The binder covers a broad face of Peptidase E from a Flavobacteriaceae bacterium, a surface made mostly of β-strands, where hydrophobic side chains sit among acidic and basic ones.

The target sequence: MMYKINVFFISTGFVLWTLMNFSQTRALTQSQVHKFYVSTANIEFNPSTNNLEIIQRIFTDDIENLLRARYGAQIKLGAVNEAEENAELIKRYVLNQWTIKNNNQDLVLNYLGHQYDIDQVKIFIEVPINGSLAELFFENKTLFDLTSDQQNILHVKVGDERKSLLLFSENPNGVLNFN

The starting minibinder, 63 residues long: MIVYDSPESKERFDRIAKRIDKYPSFAEWMDDMLENDEIVLTGDTTQEDLDELIERYLKEFKS

In silico complex, binder last:
């Protein structure tokens, strides 16, 4: 009687031990992969509205760490009961990191909102173009104040032309020409 | 979870999402590459390894 019970419990314990170790290994691997400091922004000209349209993807944990360092450790992004004032903090921080010019004229950035998507926050911005789009200047300093390892990728599409910039703290801006 | 800047922003937000939210970010590209076993990252991954992966990503997007 007792041998059957002991064998059953031993077998159950082995299965649980294997599942726990497998789960911990996967979590550690995923955590190490998510320690790179890279953002990506997709920028596309919309000729129907005469605007640049921007979706900027930032790791939620990284911008949360930045906002916690600036405004308080209580800040938590993306939670079910997230504080409403966080939206203004995100907007203010993000808009201050961009400078965009067309033909050496500053453009106005209109913040539209943001969306949490798994481990990233997507920032939505619309930028009216004055005059003919030709020489675009972009500066993006997002999270350079968190770490010097941050790299910001910009993909810019105008008509059929696609061009990219890689920005970092020593080179935070670039110029793209479109015909 | 979407947080609109104002009620007036919703239409423009949704239009942009439909129009240009179709290109993979570097993070999404990395997740796809790892899921398909095209690359391997470990605790020994260096900044130089990441820079090489970024260069590869930029070349694939440029086409």
């Amino acid at each position: 009687m007792m041998y059957k019970i002991n064998v059953f419990f031993i077998s159950t314990g082995f299965v649980l031990w294997t599942l726990m170790n497998f789960s911990q290994t996967r979590a550690l691997t995923q955590s190490q992969v998510h320690k790179f400091y890279v953002s990506t922004a997709n920028i596309e000209f919309n000729p129907s509205t005469n605007n640049l349209e921007i979706i900027q993807r930032i790791f939620t944990d990284d911008i949360e760490n930045l906002l916690r360092a600036r405004y308080g450790a209580q800040i938590k992004l993306g939670a079910v009961n997230e504080a409403e004032e966080n939206a203004e903090l995100i907007k203010r921080y993000v808009l201050n990191q961009w400078t965009i010019k067309n033909n050496n004229q500053d453009l106005v950035l209109n913040y539209l909102g943001h969306q949490y998507d798994i481990d990233q926050v997507k920032i939505f911005i619309e930028v009216p173009i004055n005059g003919s789009l030709a020489e675009l200047f972009f500066e993006n300093k997002t999270l350079f104040d968190l770490t010097s390892d941050q790299q910001n990728i910009l993909h810019v599409k105008v008509g059929d032309e696609r061009k990219s910039l890689l920005l970092f703290s020593e080179n935070p801006n670039g110029v793209l020409n479109f015909n | 979870m979407i947080v609109y800047d104002s009620p007036e922003s919703k239409e423009r937000f949704d239009r942009i999402a439909k129009r240009i939210d179709k290109y993979p970010s570097f993070a999404e590209w990395m997740d796809d590459m790892l899921e398909n076993d095209e690359i391997v990252l470990t605790g020994d991954t260096t900044q130089e390894d990441l820079d090489e992966l970024i260069e590869r990503y930029l070349k694939e997007f440029k086409s």

Every structure and outcome here is computed from a model of the interface, and none is measured. Each design is built on the reference, the best design so far, and its changes carry forward only if it becomes the new reference. Changes are always in the binder and come in pairs, so neither can take sole credit or blame.

The first design is I16->R + R19->Y. In helix 1, I16 rests on target E53, I55 and F124, while R19 forms salt bridges with target E44 and E53. The predicted consequence is that binding holds. R16 keeps the packing and pairs with E53, and Y19 hydrogen-bonds to E44. Binder R15 loses its salt bridges, so gains and losses may cancel.

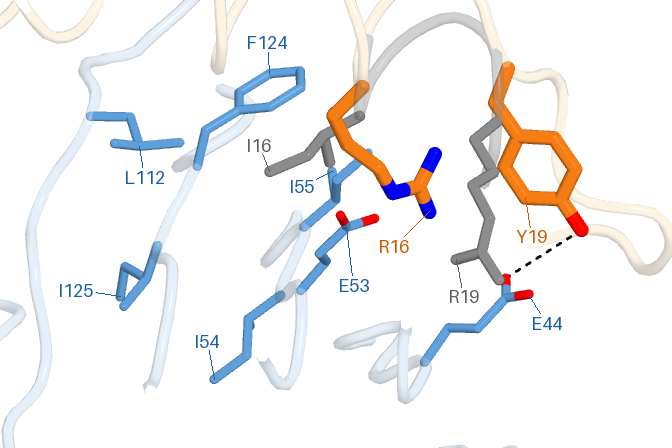
I16->R + R19->Y near target E44, E53, I55 and F124, with old side chains gray, new ones orange and target residues blue. Here and below, any dashes link polar atoms that lie close in one sampled model; the text goes by what most predictions agree on, which may be fewer bonds.

In G43->L + F61->H, the loop glycine only grazes target Q32, and F61 in helix 3 lies against target H155. With this variant, binding is expected to stay level. L43 still only skims Q32, and H61 finds no steady partner, suggesting that the phenylalanine contributes little.

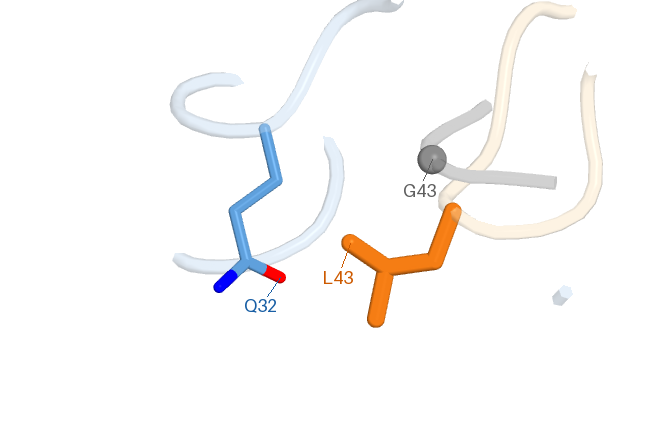
G43->L beside target Q32.

Y4->F + L58->E alters a loop tyrosine that brushes target L112 and G113, and a helix 3 leucine lightly touching target I153, H155 and S164. The pair is predicted to compromise affinity. F4 sits much as before and E58 hydrogen-bonds to H155, but the binder shifts and loses backbone hydrogen bonds to target T40 and N42. A charge may fit poorly beside the hydrophobic I153.

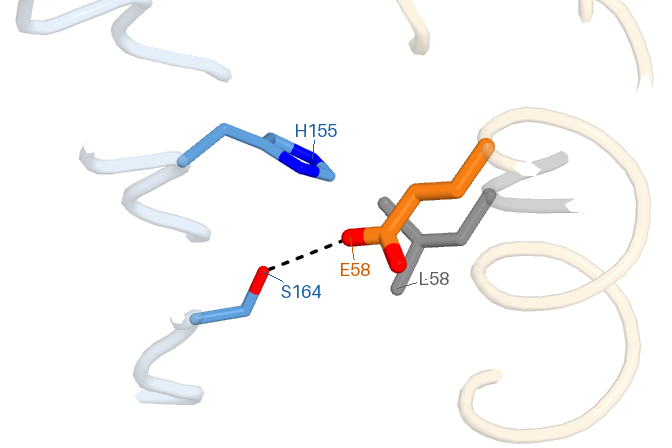
L58->E near target H155 and S164, with the old binder laid onto the new pose.

Next is S25->T + Y57->W. S25, in the loop before helix 2, touches target T40, while Y57 in helix 3 packs against target I153 and H155 and hydrogen-bonds to the latter. Here modelled binding worsens. The pose moves, and neither new residue keeps a steady contact. Tryptophan is bulkier and lacks the hydroxyl, which could explain part of the loss.

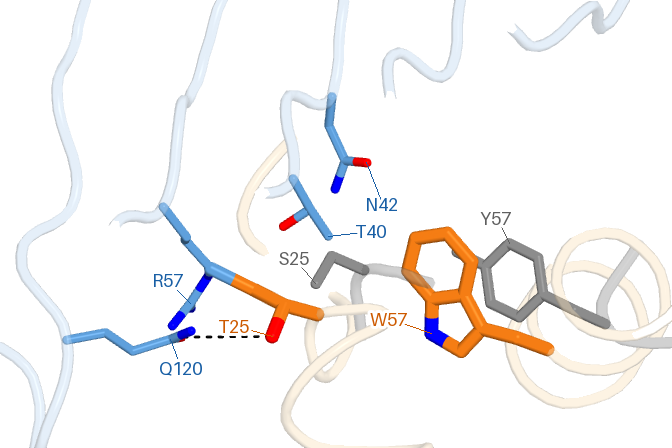
S25->T + Y57->W near target T40, N42, R57 and Q120, with the old binder laid onto the new pose.

Q47->E + L58->K changes two helix 3 residues at the fringe: Q47 near target D149 and Q151, and L58 near target I153, H155 and S164. For this variant, binding is expected to decrease. E47 has no stable contact, K58 leans on S164, and the binder shifts. Both charges at position 58 have now accompanied a loss, hinting that it prefers a nonpolar residue.

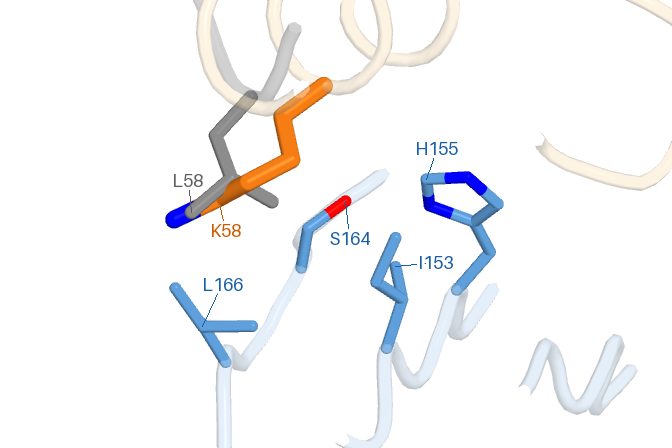
L58->K among target I153, H155, S164 and L166.

S25->T + L50->F revisits the serine on target T40 and enlarges a helix 3 leucine that rests on target F36. These changes lower the predicted affinity. T25 touches target T40 and R57, and F50 reaches target V38 as well as F36, but contacts with target F59 and V33 disappear. Threonine at 25 is common to two weaker designs, though it is never tested alone.

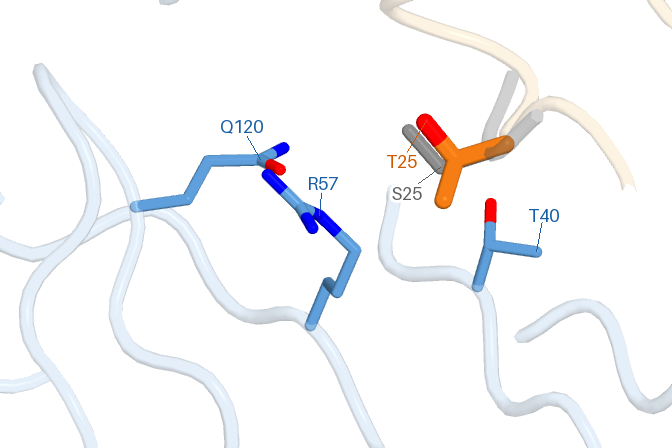
S25->T near target T40, R57 and Q120.

With F13->V + F61->Y, the helix 1 phenylalanine starts on target L112, G113, H114 and F124, and the helix 3 one on target H155. The prediction is that binding improves. V13 keeps L112 and F124, so a small hydrophobic residue seems sufficient there. Y61 extends from H155 to target R162 and K163, plausibly because a ring with a polar tip suits these long basic side chains. This becomes the reference.

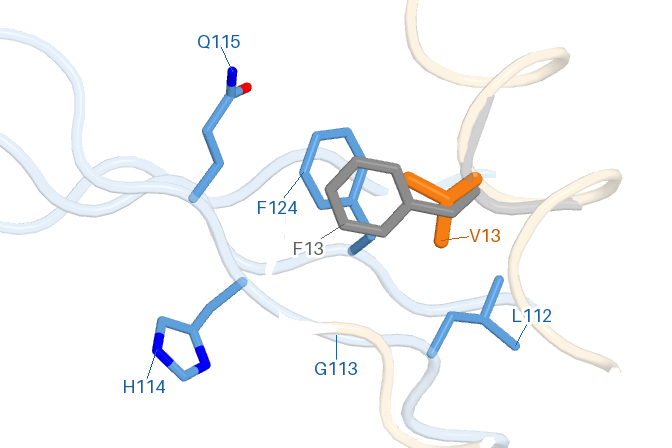
F13->V against target L112, G113, H114 and F124.

Q47->S + Y61->H replaces a glutamine that grazes target Q151 and the tyrosine on target H155, R162 and K163. Binding is expected to fall below the reference. S47 hydrogen-bonds to the backbone of target S164, but H61 has no lasting contact and the pose moves. Histidine was tolerated in place of phenylalanine, so the cost probably lies in giving up tyrosine's wider reach.

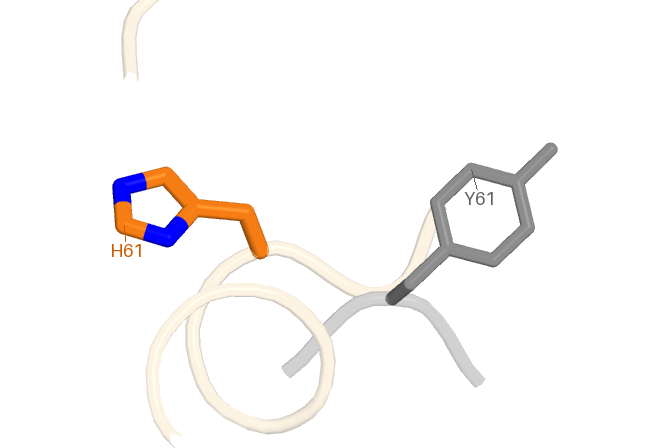
Y61->H, with the old binder laid onto the new pose and no target residue close enough to draw.

I16->K + R19->H returns to the isoleucine on target E53, I55 and F124 and the arginine paired with target E44 and E53. The pair cuts predicted affinity sharply. K16 forms salt bridges with target E53 and E126 but leaves I55, H19 engages nothing steadily, and the binder shifts. Binder R15 again loses its salt bridges. Unlike the earlier arginine and tyrosine, these residues keep neither I55 nor E44, which may be the difference.

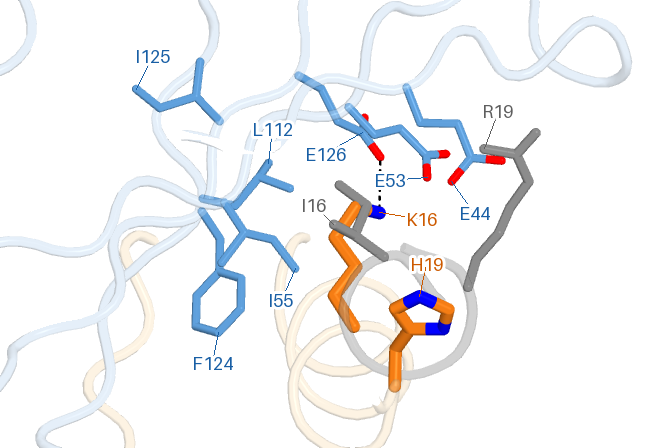
I16->K + R19->H near target E44, E53, I55, F124 and E126.

Now take I20->Q + F26->Y. I20 in helix 1 packs against target E44, E53, I54 and I55, and F26 in helix 2 sits on target F36, V38 and I153, its backbone bonded to target T40. Modelled binding gets much worse. Q20 hydrogen-bonds to the target backbone at N42 and E53, while Y26 loses its hold as the pose moves. Both changes put polar groups into hydrophobic packing, a likely cost.

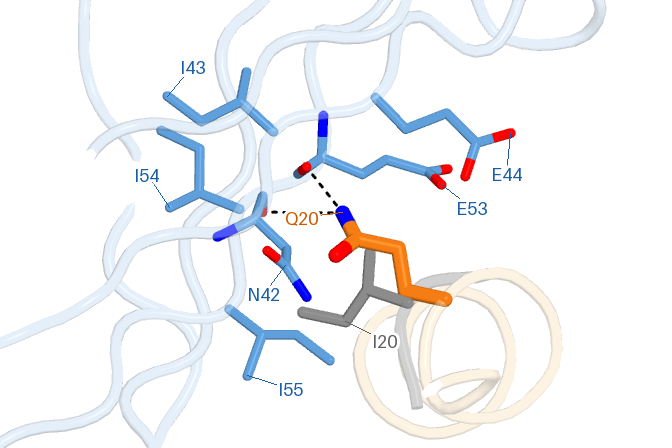
I20->Q near target N42, E44, E53 and I55, with the old binder laid onto the new pose.

In E28->D + L58->I, the helix 2 glutamate pairs with target R57 but lies near the like-charged target D117, and L58 now touches target L166. With this variant, binding is expected to increase. D28 keeps the salt bridge, hydrogen-bonds to target Q120 and no longer crowds D117. I58 settles on target I153, consistent with a nonpolar preference there. This is the new reference.

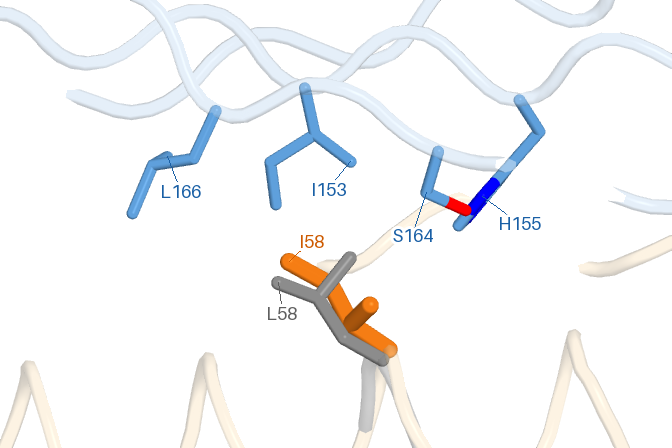
L58->I among target I153, H155, S164 and L166, with the old binder laid onto the new pose.

L34->P + Y61->D changes a helix 2 leucine resting on target Y3 and the tyrosine on target H155 and R162. The pair is predicted to weaken affinity severely. The binder shifts, leaving P34 against R162 and D61 without a steady partner. Proline may distort the helix, and aspartate has no ring to lay against the target.

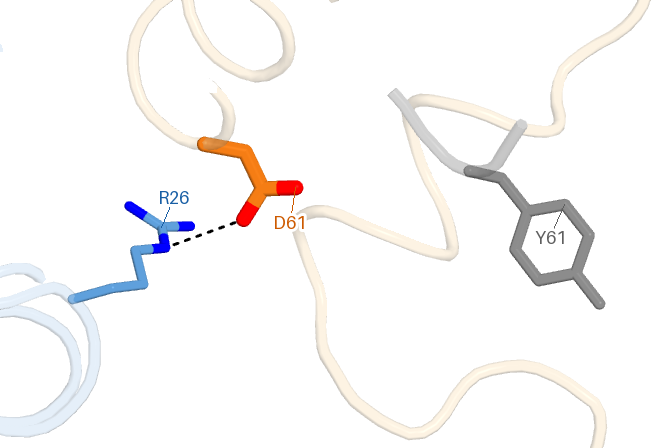
Y61->D with target R26, the old binder laid onto the new pose.

Then comes D28->I + E38->D. D28 bonds with target R57 and Q120, while E38, in a loop, has no consistent contact. In the prediction, binding holds. I28 only brushes those partners and D38 stays unengaged. The salt bridge therefore looks dispensable, and any earlier gain at position 28 may have come from relieving repulsion with target D117.

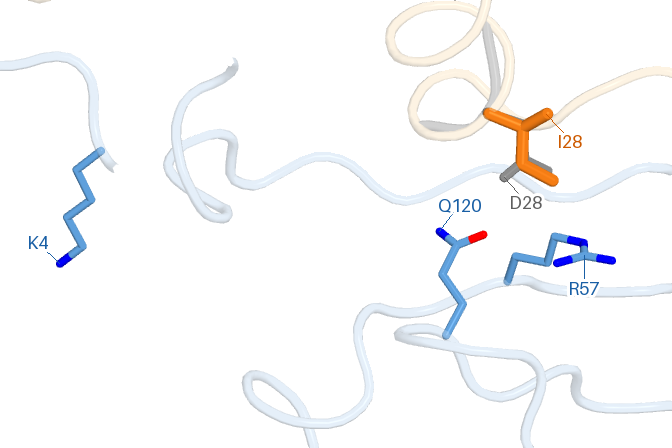
D28->I near target K4, R57 and Q120.

V3->M + D31->P alters a valine that packs and pairs backbones with target H114, and a helix 2 aspartate touching target Y3. Binding is expected to drop far below the reference. M3 preserves the valine's contacts, but P31 has none that last, and the pose moves. Proline cannot donate a helical backbone hydrogen bond, making it the likelier cause.

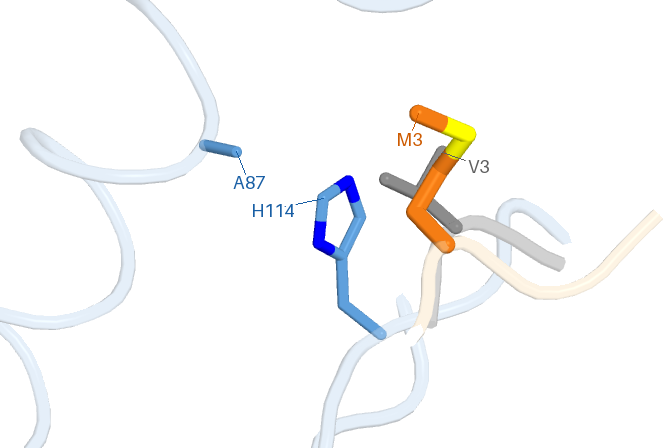
V3->M near target A87 and H114.

I20->L + T45->I replaces the isoleucine on target E44, E53, I54 and I55 and a loop threonine with no regular partner. These changes boost predicted affinity. L20 retains those contacts and adds target N42, while I45 just reaches target F36. The binder shifts, and the backbone of its D21 now bonds to target R57. Leucine may fit better while keeping the site nonpolar. This design becomes the reference.

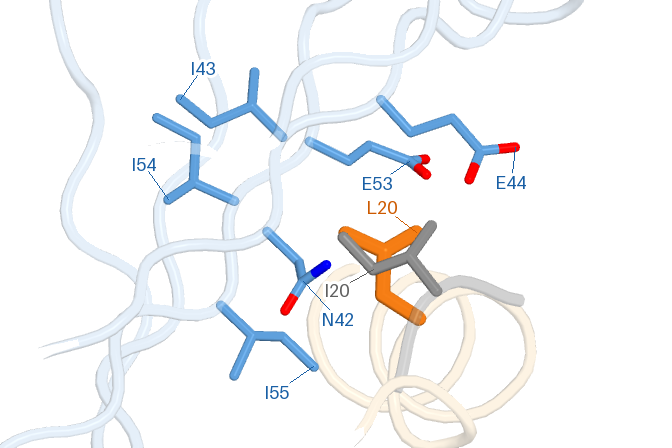
I20->L against target N42, E44, E53, I54 and I55.

In D5->A + E35->R, the loop aspartate forms a salt bridge with target K91 and lies along target Y111 and L112, while E35 in helix 2 grazes target R26. Computed binding worsens. A5 keeps Y111 and L112, including the backbone bond to L112, but loses K91. R35 has no steady contact, and the binder adopts a different pose. The lost charge pair, or repulsion from R26, could be responsible.

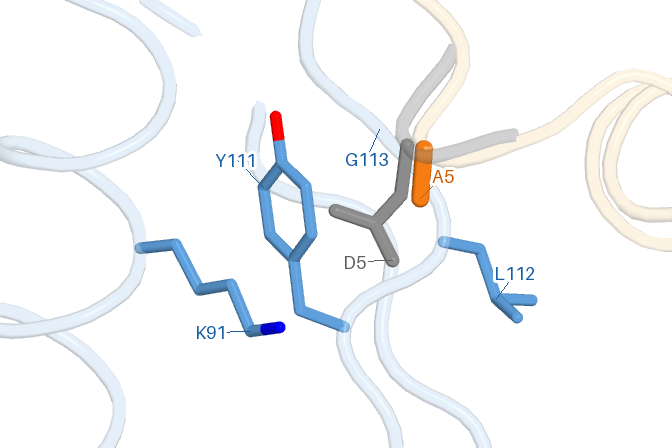
D5->A near target K91, Y111, L112 and G113.

The best design overall carries F13->V + I20->L + E28->D + T45->I + L58->I + F61->Y. It is predicted to bind far better than the start, with a confidently modelled interface.

Its sequence: MIVYDSPESKERVDRIAKRLDKYPSFADWMDDMLENDEIVLTGDITQEDLDELIERYIKEYKS

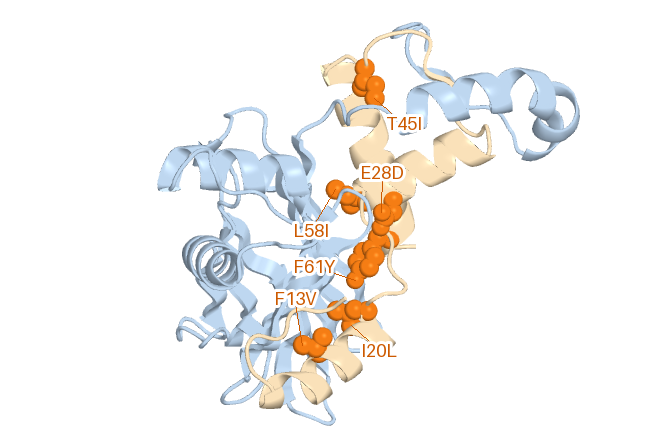
The final complex, target pale blue and binder pale orange, with side chains that differ from the start shown as orange spheres.

On helix 1, the predictions favor hydrophobic binder residues at 13, 16 and 20, covering target L112, F124 and I55, with valine enough at 13 and leucine preferred at 20. They favor nearby arginines for target E44, E53 and E126, although arginine at 16 with tyrosine at 19 does about as well. At the N-terminus, keep the backbone pairing with target L112 and H114, and the aspartate at 5 facing target K91.

Further along, they favor phenylalanine at binder 26 for target F36, V38 and I153, and tyrosine, isoleucine and tyrosine at 57, 58 and 61 for the patch around target I153, H155 and R162. Position 28 accepts aspartate or isoleucine. Bearing in mind that all changes came in pairs, the things to avoid are prolines in helix 2, charges at 58, polar replacements at 20 and 26, threonine at 25, tryptophan at 57, and giving up the tyrosine at 61.